A protein surface that mixes greasy side chains with acids and exposed backbone poses an awkward chemical problem: a binder has to cover the nonpolar parts without stranding polar groups away from water. The surface in this case belonged to a universal stress protein from a Chloroflexota bacterium, and the binder was a nanobody. Every structure and every change in binding described here was predicted by computation, not measured.

Target sequence: MAWMQRILVPLDGSAFAEVALPHAVALAKQTGASLTLLSVLAPLPPAVLPQGTYLDWPKMQRDLHAETRAYLDGVRQRVAAEGLVVGVDLREGDAAGAIVDTAQALRADVIVMATHGRSGLGRWTLGSVADRVVRSARMPVLLIRPQEAPAE

Starting nanobody: QVQLVESGGGLVQPGGSLRLSCAASGFILLYALMGWFRQDPGKEREFVAALSGGGDETAYADSVKGRFTISRDNAKNTLYLQMNNPKPEDTAVYYCARGPIGRKLRDLSSYPYWGQGTQVTVSS

Here is the predicted structure of the unmutated complex.
């Protein structure tokens, strides 16, 4: 019996984050769950602002928001073409906090997300967002490690 | 609005080092897909290195792995290419490029915005 109805998939446009997507899709296909693709736009560093480079700050914020939305819509279309129910959500603020808050608000049954994997010194390295989500989430978190291919 | 200005090109000896800079304006470099490409006369632009928007993902052409390093300074809104141990075949015009998030790092088509280029010449 599938207990899973709602899966949250945080994405940031990187291939690292997107390694989670095939696993979330496979899980959704097996369970009939819906997917929500979430991106979080973090606050910009103050040091970028004093240079005068960003005189039209509201336009730059709108452009960034529009590009991020277009990215999410593109992913949604590809996933929906596989017969899945897929929504998108775009939040601003602290990434880990927004992921946890969105998971709670949507009553997500699982968060499926990528993390940084490293084995050069024989130890696991967890990215700061993933670490904070795992520590704060009130539902299971499925972490997907990016694979490093051999030099080709 | 969007401008990319490369600098730091010039003549370098094989085995030396050179750092290229790309000053960005009109957009927030931290969130953009950023890349370095290079071009010989009469040929297509060739992928060199890229850095993902919002993340730490990097990609390098096989011919430069271990020798070149892409990085950014968010406070200066500037992208860098550190070129160590350059070879004569690295001689080219180097271009800084910007694309929207979520595009493939290595694909030329991911980058609608380009700088004017800076010449790098590796002496024989």
């Amino acid at each position: 019996m599938a207990w899973m109805q709602r899966i949250l998939v945080p994405l940031d446009g990187s291939a690292f984050a997107e390694v989670a997507l095939p696993h979330a899709v496979a899980l959704a296909k097996q369970t009939g769950a819906s997917l929500t693709l979430l991106s979080v736009l973090a606050p910009l560093p103050p040091a970028v602002l004093p240079q005068g480079t960003y005189l039209d700050w509201p336009k730059m914020q709108r452009d960034l928001h529009a590009e991020t939305r277009a990215y999410l819509d593109g992913v949604r279309q590809r996933v929906a073409a596989e017969g899945l129910v897929v929504g998108v959500d775009l939040r601003e603020g602290d990434a880990a906090g927004a992921i946890v808050d969105t998971a709670q608000a949507l009553r997500a049954d699982v968060i499926v997300m990528a993390t940084h994997g490293r084995s050069g010194l024989g130890r696991w390295t967890l990215g700061s967002v993933a670490d904070r989500v795992v520590r704060s989430a009130r539902m299971p978190v499925l972490l997907i490690r990016p694979q490093e291919a051999p030099a080709e | 609005q969007v401008q990319l200005v490369e600098s730091g090109g010039g003549l370098v000896q094989p085995g030396g080092s050179l750092r290229l800079s790309c000053a960005a304006s009109g957009f927030i470099l931290l969130y953009a897909l950023m890349g370095w490409f290079r071009q010989d006369p009469g040929k297509e632009r060739e992928f060199v290195a890229a850095l993902s928007g919002g993340g730490d993902e990097t990609a390098y052409a096989d011919s430069v792995k271990g020798r070149f390093t892409i990085s950014r300074d968010n406070a200066k809104n500037t992208l860098y290419l550190q070129m160590n141990n350059p070879k004569p075949e690295d001689t080219a015009v180097y271009y800084c490029a910007r694309g929207p998030i979520g595009r493939k790092l290595r694909d030329l088509s991911s980058y609608p915005y380009w700088g004017q280029g800076t010449q790098v010449t590796v002496s024989s």

Residues are numbered sequentially along each chain, without an antibody numbering scheme. Mutations always refer to the binder, and each design was compared with the baseline, the best design up to that point.

I28E with Y31F, both in CDR1, yielded a binder predicted to grip the target less firmly than the starting baseline. The pair added a charge and removed a hydroxyl. Neither molecule settled into a reliable pose, so contacts could not explain the difference.

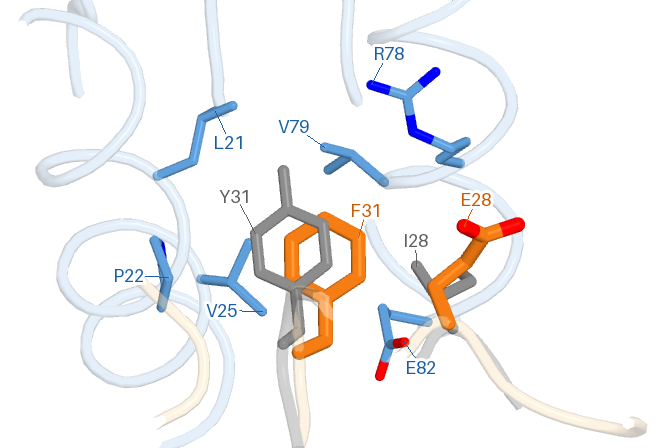
Y31F and I28E near target L21, P22, V25 and R78, with the old binder laid onto the new pose, old side chains in gray, new ones in orange and target residues in blue. In every panel, a dashed line is a polar contact in that particular model; the text goes by what most predictions agree on, which may be fewer bonds.

The predicted affinity of the F27I, I28P and I101Q variant came out behind the baseline. It lost an aromatic ring and gained a rigid proline in CDR1, while CDR3 became more polar. Again there was no trustworthy pose to interpret.

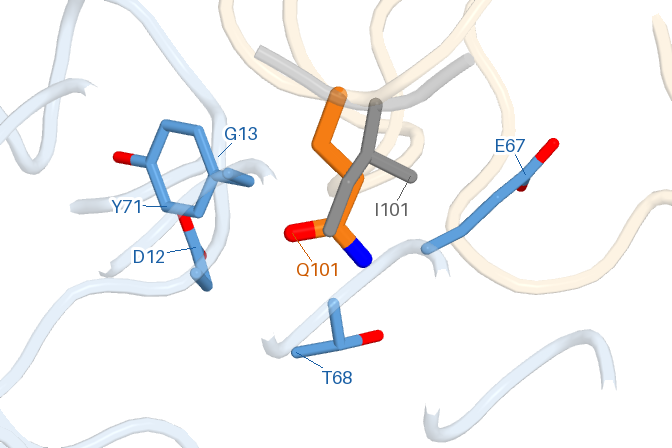
I101Q with target G13, E67, T68 and Y71.

Relative to the baseline, S52N in CDR2 was predicted to bind better. A defined pose now appeared, with N52 hydrogen bonding to the backbone of target G13. Asparagine reaches farther than serine, which may have allowed that bond. This design became the baseline.

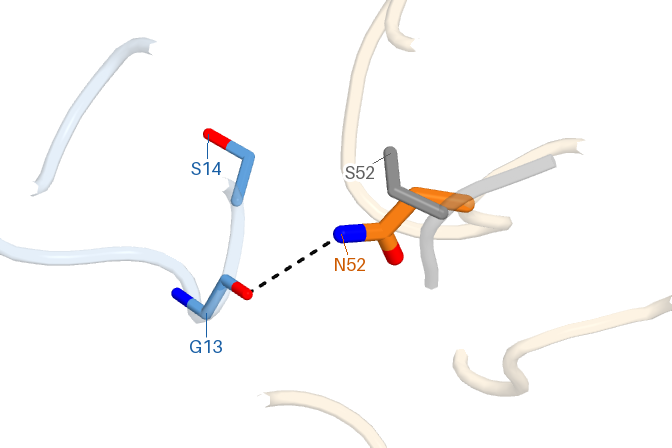
S52N beside target G13 and S14.

F27Y with R98F gave a binder expected to hold the target far less firmly. In the baseline, F27 only brushed target M60, whereas R98 in CDR3 formed a salt bridge with target E67. The variant had no dependable pose. Phenylalanine cannot pair with an acid, making R98F the likelier cause, though it was not tested alone.

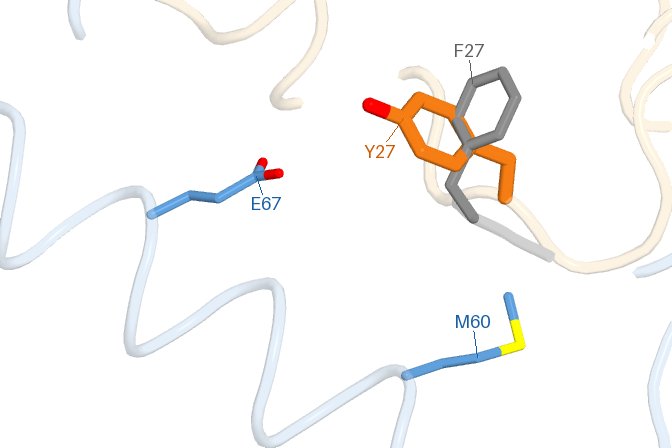
F27Y near target M60 and E67, with the variant laid onto the earlier pose.

The computed affinity of the A32Y variant fell far behind the baseline. A32, in CDR1, had made no lasting contact with the target, and with tyrosine there the pose became uncertain. Perhaps this version of the binder could not accommodate the ring.

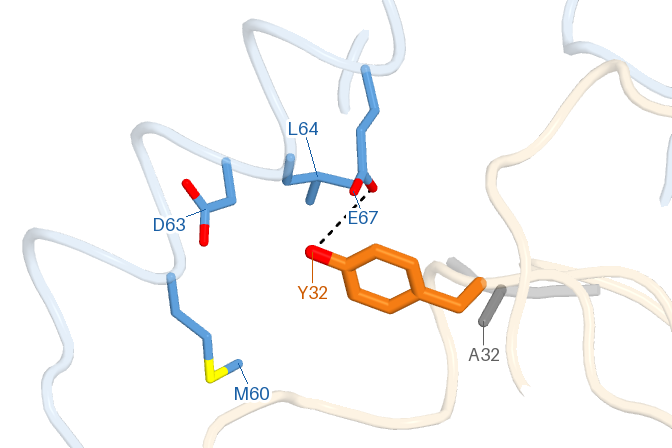
A32Y with target M60, D63, L64 and E67.

Against the baseline, R98V with I101L was predicted to bind far worse. Valine removed the charge that paired with target E67, and leucine reshaped a CDR3 side chain that had rested on target G13, T68 and Y71. No clear pose remained, and either mutation could have been responsible.

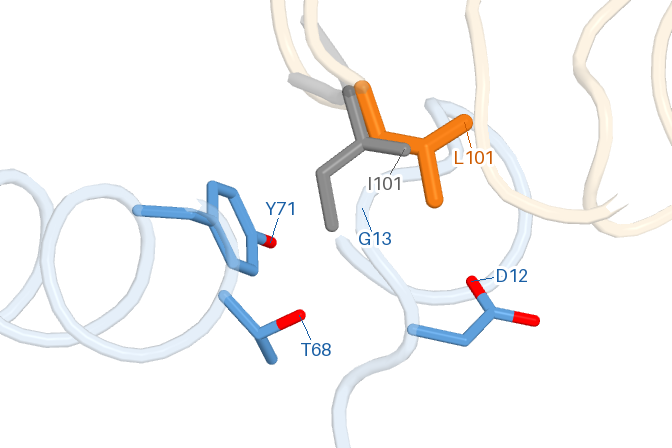
I101L near target G13, T68 and Y71, with the variant laid onto the earlier pose.

A59K with I101L produced a binder modelled as gripping less firmly than the baseline. A59, in CDR2, had no regular partner on the target. The pose became unreliable even with R98 retained, hinting that isoleucine's branching suited position 101 better than leucine's, although the lysine could also have contributed.

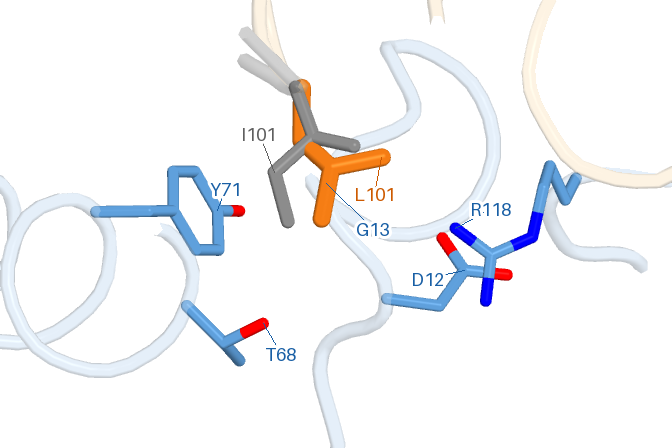
I101L with target D12, G13, T68 and Y71.

The predicted affinity of the I28V, D56L and G102Y variant came out far behind. I28 had packed against target L44, L49 and M60, D56 in CDR2 had grazed target F16 and H116, and G102 in CDR3 had shared a backbone hydrogen bond with target G13. The variant lacked a settled pose. A ring in place of glycine could have obstructed that close backbone approach, but its effect was not isolated.

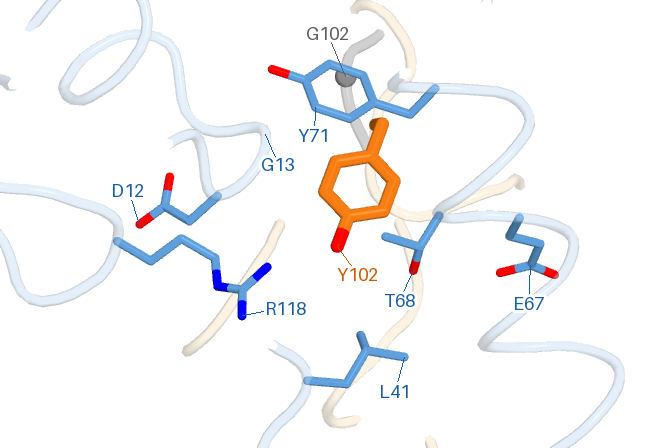
G102Y with target D12, G13, L41 and E67.

Relative to the baseline, Y31F alone was expected to bind far worse. Y31 had lain against target L41, L44 and L64 while hydrogen bonding to the backbone of target A42. With F31, the pose could no longer be trusted. Since only the hydroxyl was removed, that bond probably anchored the ring among the leucines.

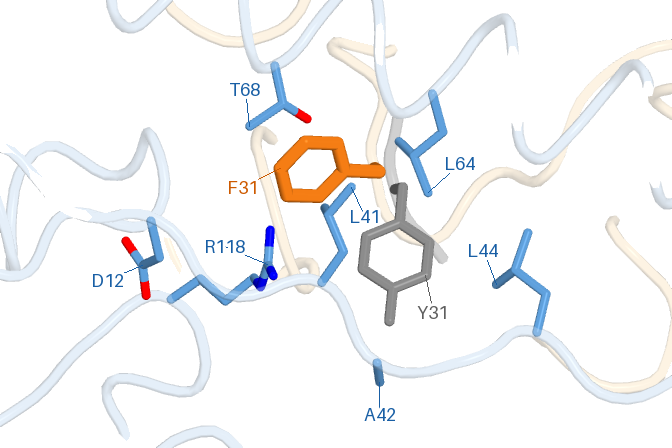
Y31F among target L41, A42, L44 and L64.

D56L with P100N yielded a binder predicted to grip about as firmly as the baseline. L56 gave up the aspartate's faint contacts, while N100 in CDR3, like the proline, only skimmed target E67. Binder I101 gained packing and a backbone hydrogen bond with E67, without a net benefit. The pair was not kept, but its tolerance suggested that D56L had not driven the earlier loss.

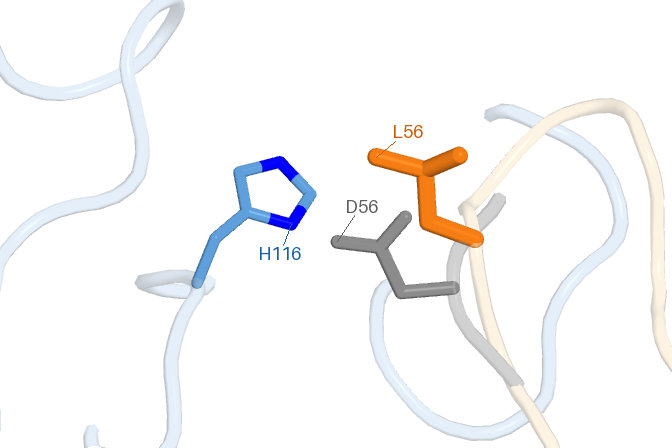
D56L near target H116.

The modelled affinity of the G53K variant came out ahead. The CDR2 glycine had no steady partner, whereas lysine lightly touched target D12 and V40, and binder N77 lost contact with target P50. A positive charge near the acidic D12 may have helped, although no salt bridge appeared. K53 joined the baseline.

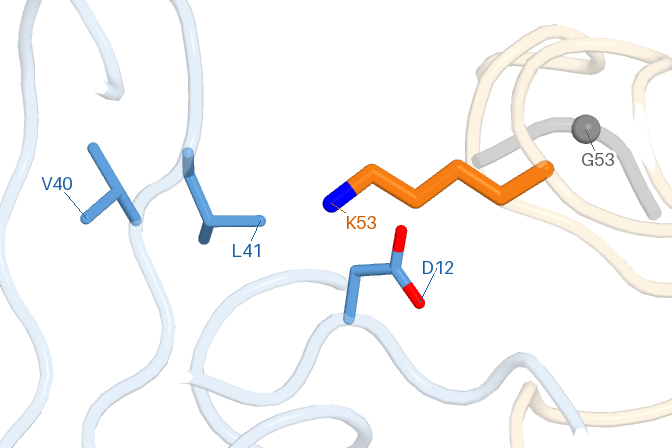
G53K with target D12, V40 and L41.

Compared with that baseline, L29F, L30Q and A32Y together were predicted to bind far better. None of these CDR1 positions had held a steady contact, and F29 and Q30 still did not, but Y32 packed against target L64 and E67. The pose shifted: binder K53 hydrogen bonded to the backbone of target D12, and binder I101 and R103 gained packing on target E67 and A15, respectively. Binder Y31 left target L44, binder E57 left target F16, and the G102 bond to target G13 disappeared.

All three mutations were carried forward. A32Y alone had been strongly unfavorable, so the ring's value apparently depended on its new neighbors, on K53, or on both.

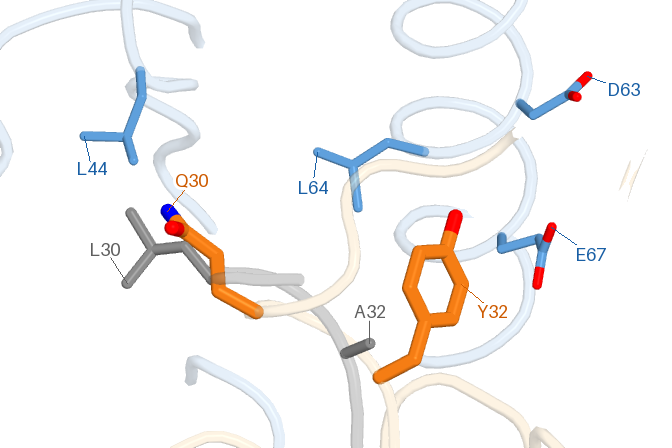
A32Y and L30Q with target L44, D63, L64 and E67.

P100R with R103G, both in CDR3, gave a binder expected to grip more firmly, and it became the baseline. R103 had packed on target A15 and E18 and formed a salt bridge with E18; neither G103 nor R100 held any steady contact. The pose moved again. Binder E57 traded target A15 for F16, binder D56 left F16, and binder N52 lost its bond to target G13. These contacts did not explain the gain, which may have come from a change in loop shape.

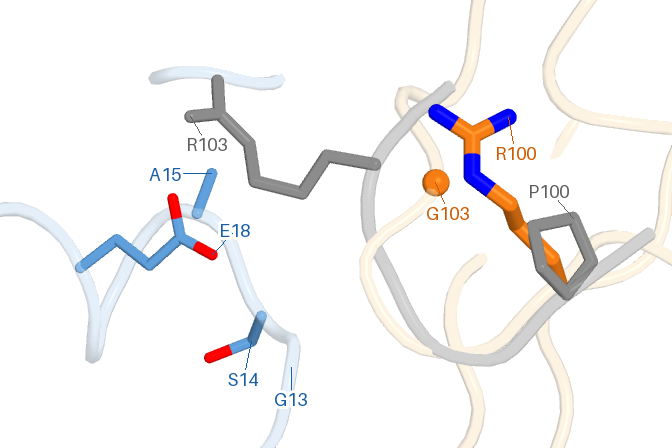
R103G and P100R with target G13, S14, A15 and E18.

The predicted affinity of the F27G variant came out far behind the baseline. Both residues made only glancing contact with target M60. Binder I28 lost its packing on target Q61, while G102 regained its bond to target G13. Such small changes hardly accounted for the loss, so the ring may have supported the shape of CDR1, which glycine would loosen.

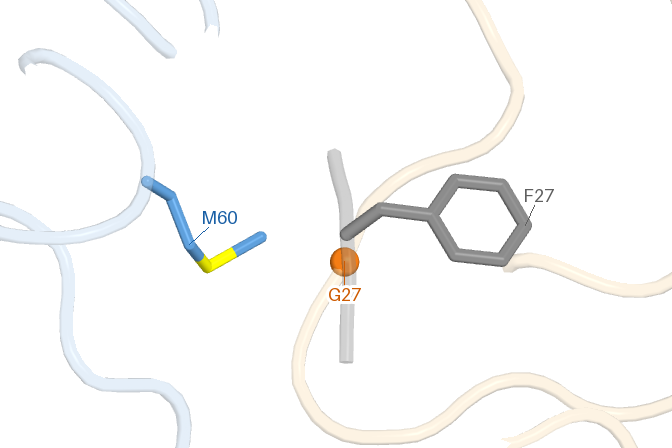
F27G beside target M60.

Relative to the baseline, the reversion Q30L was predicted to bind about the same. Q30 by now rested on target L44, as did the leucine, and binder I28 also picked up L44. The amide therefore seemed dispensable, but the baseline kept Q30.

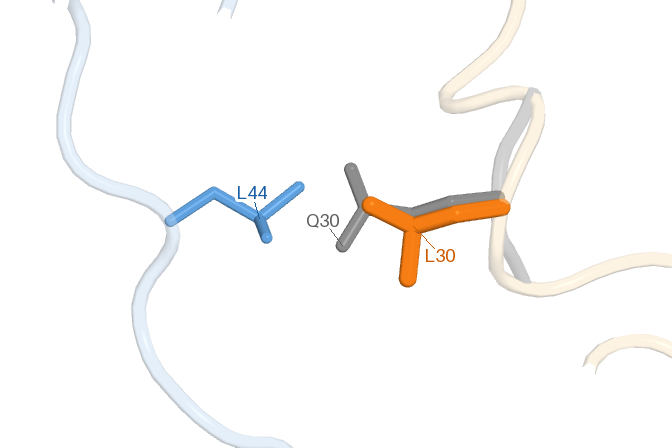
Q30L against target L44.

I28V yielded a binder computed to hold the target about as firmly. Isoleucine had packed on target W57, M60 and Q61; valine kept the first two and exchanged Q61 for L44 and L64. This largely nonpolar patch seemed to accept either branched side chain, and I28 stayed.

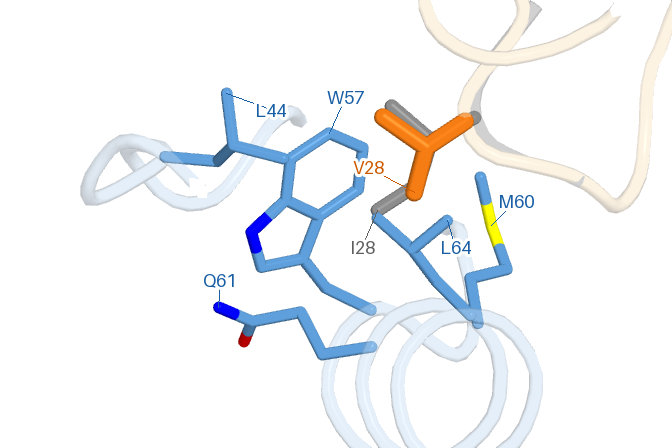
I28V among target L44, W57, M60, Q61 and L64.

The expected affinity of the A59K variant came out about even, and the mutation was not kept. Where alanine had no stable contact, lysine just reached target E152, while binder K53 lost its packing on target D12. This neutrality pointed toward I101L as the cause of the earlier paired loss, though the baseline had since changed.

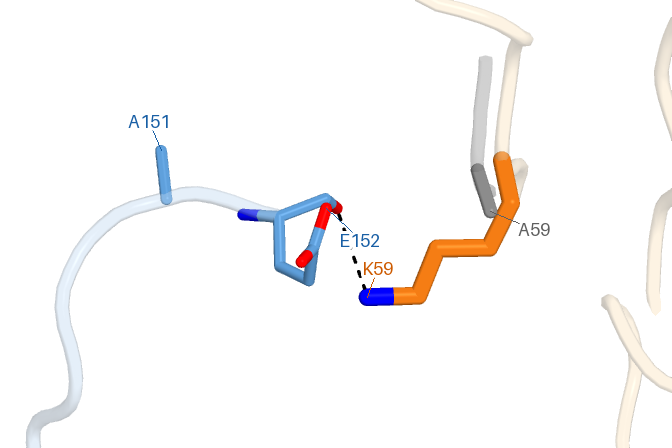
A59K near target A151 and E152.

The best design overall thus carried L29F, L30Q, A32Y, S52N, G53K, P100R and R103G. It had a well-defined modelled interface and was predicted to bind far better than the starting nanobody.

Final sequence: QVQLVESGGGLVQPGGSLRLSCAASGFIFQYYLMGWFRQDPGKEREFVAALNKGGDETAYADSVKGRFTISRDNAKNTLYLQMNNPKPEDTAVYYCARGRIGGKLRDLSSYPYWGQGTQVTVSS

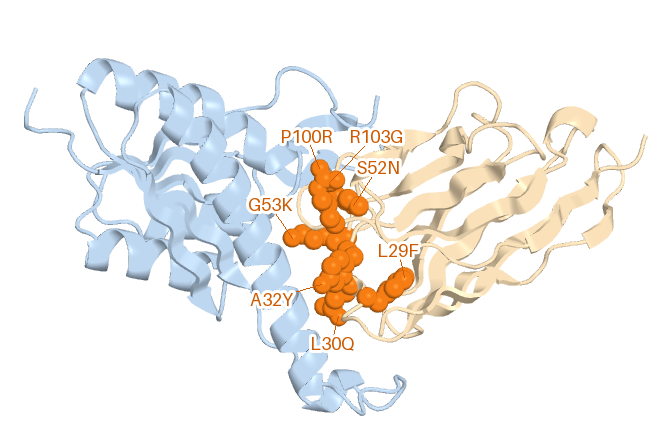
The whole final complex, with the target in pale blue, the binder in pale orange and side chains that differ from the start as orange spheres.

For this target, the predictions favored a CDR1 that covered the nonpolar patch: isoleucine or valine at binder position 28 against target W57 and M60, and tyrosine at 31 to lie on target L41 and L64 while bonding to the A42 backbone. Tyrosine at 32, on target L64 and E67, was favored only in the company of other mutations. In CDR2, they favored lysine at 53 beside target D12 and asparagine over serine at 52, although the asparagine's hydrogen bond did not persist; binder E57 covered target F16 and P150. In CDR3, the preferred designs kept arginine at 98 to pair with target E67 and isoleucine at 101 against E67, T68 and Y71, with R100 and G103 favored as a pair. Positions 30 and 59 tolerated the alternatives tried.

The clearest things to avoid, by these predictions, were removing the hydroxyl of Y31 and replacing F27 with glycine. Uncharged residues at 98, leucine at 101 and a bulky ring at 102 were also suspect, though each was seen only alongside other mutations.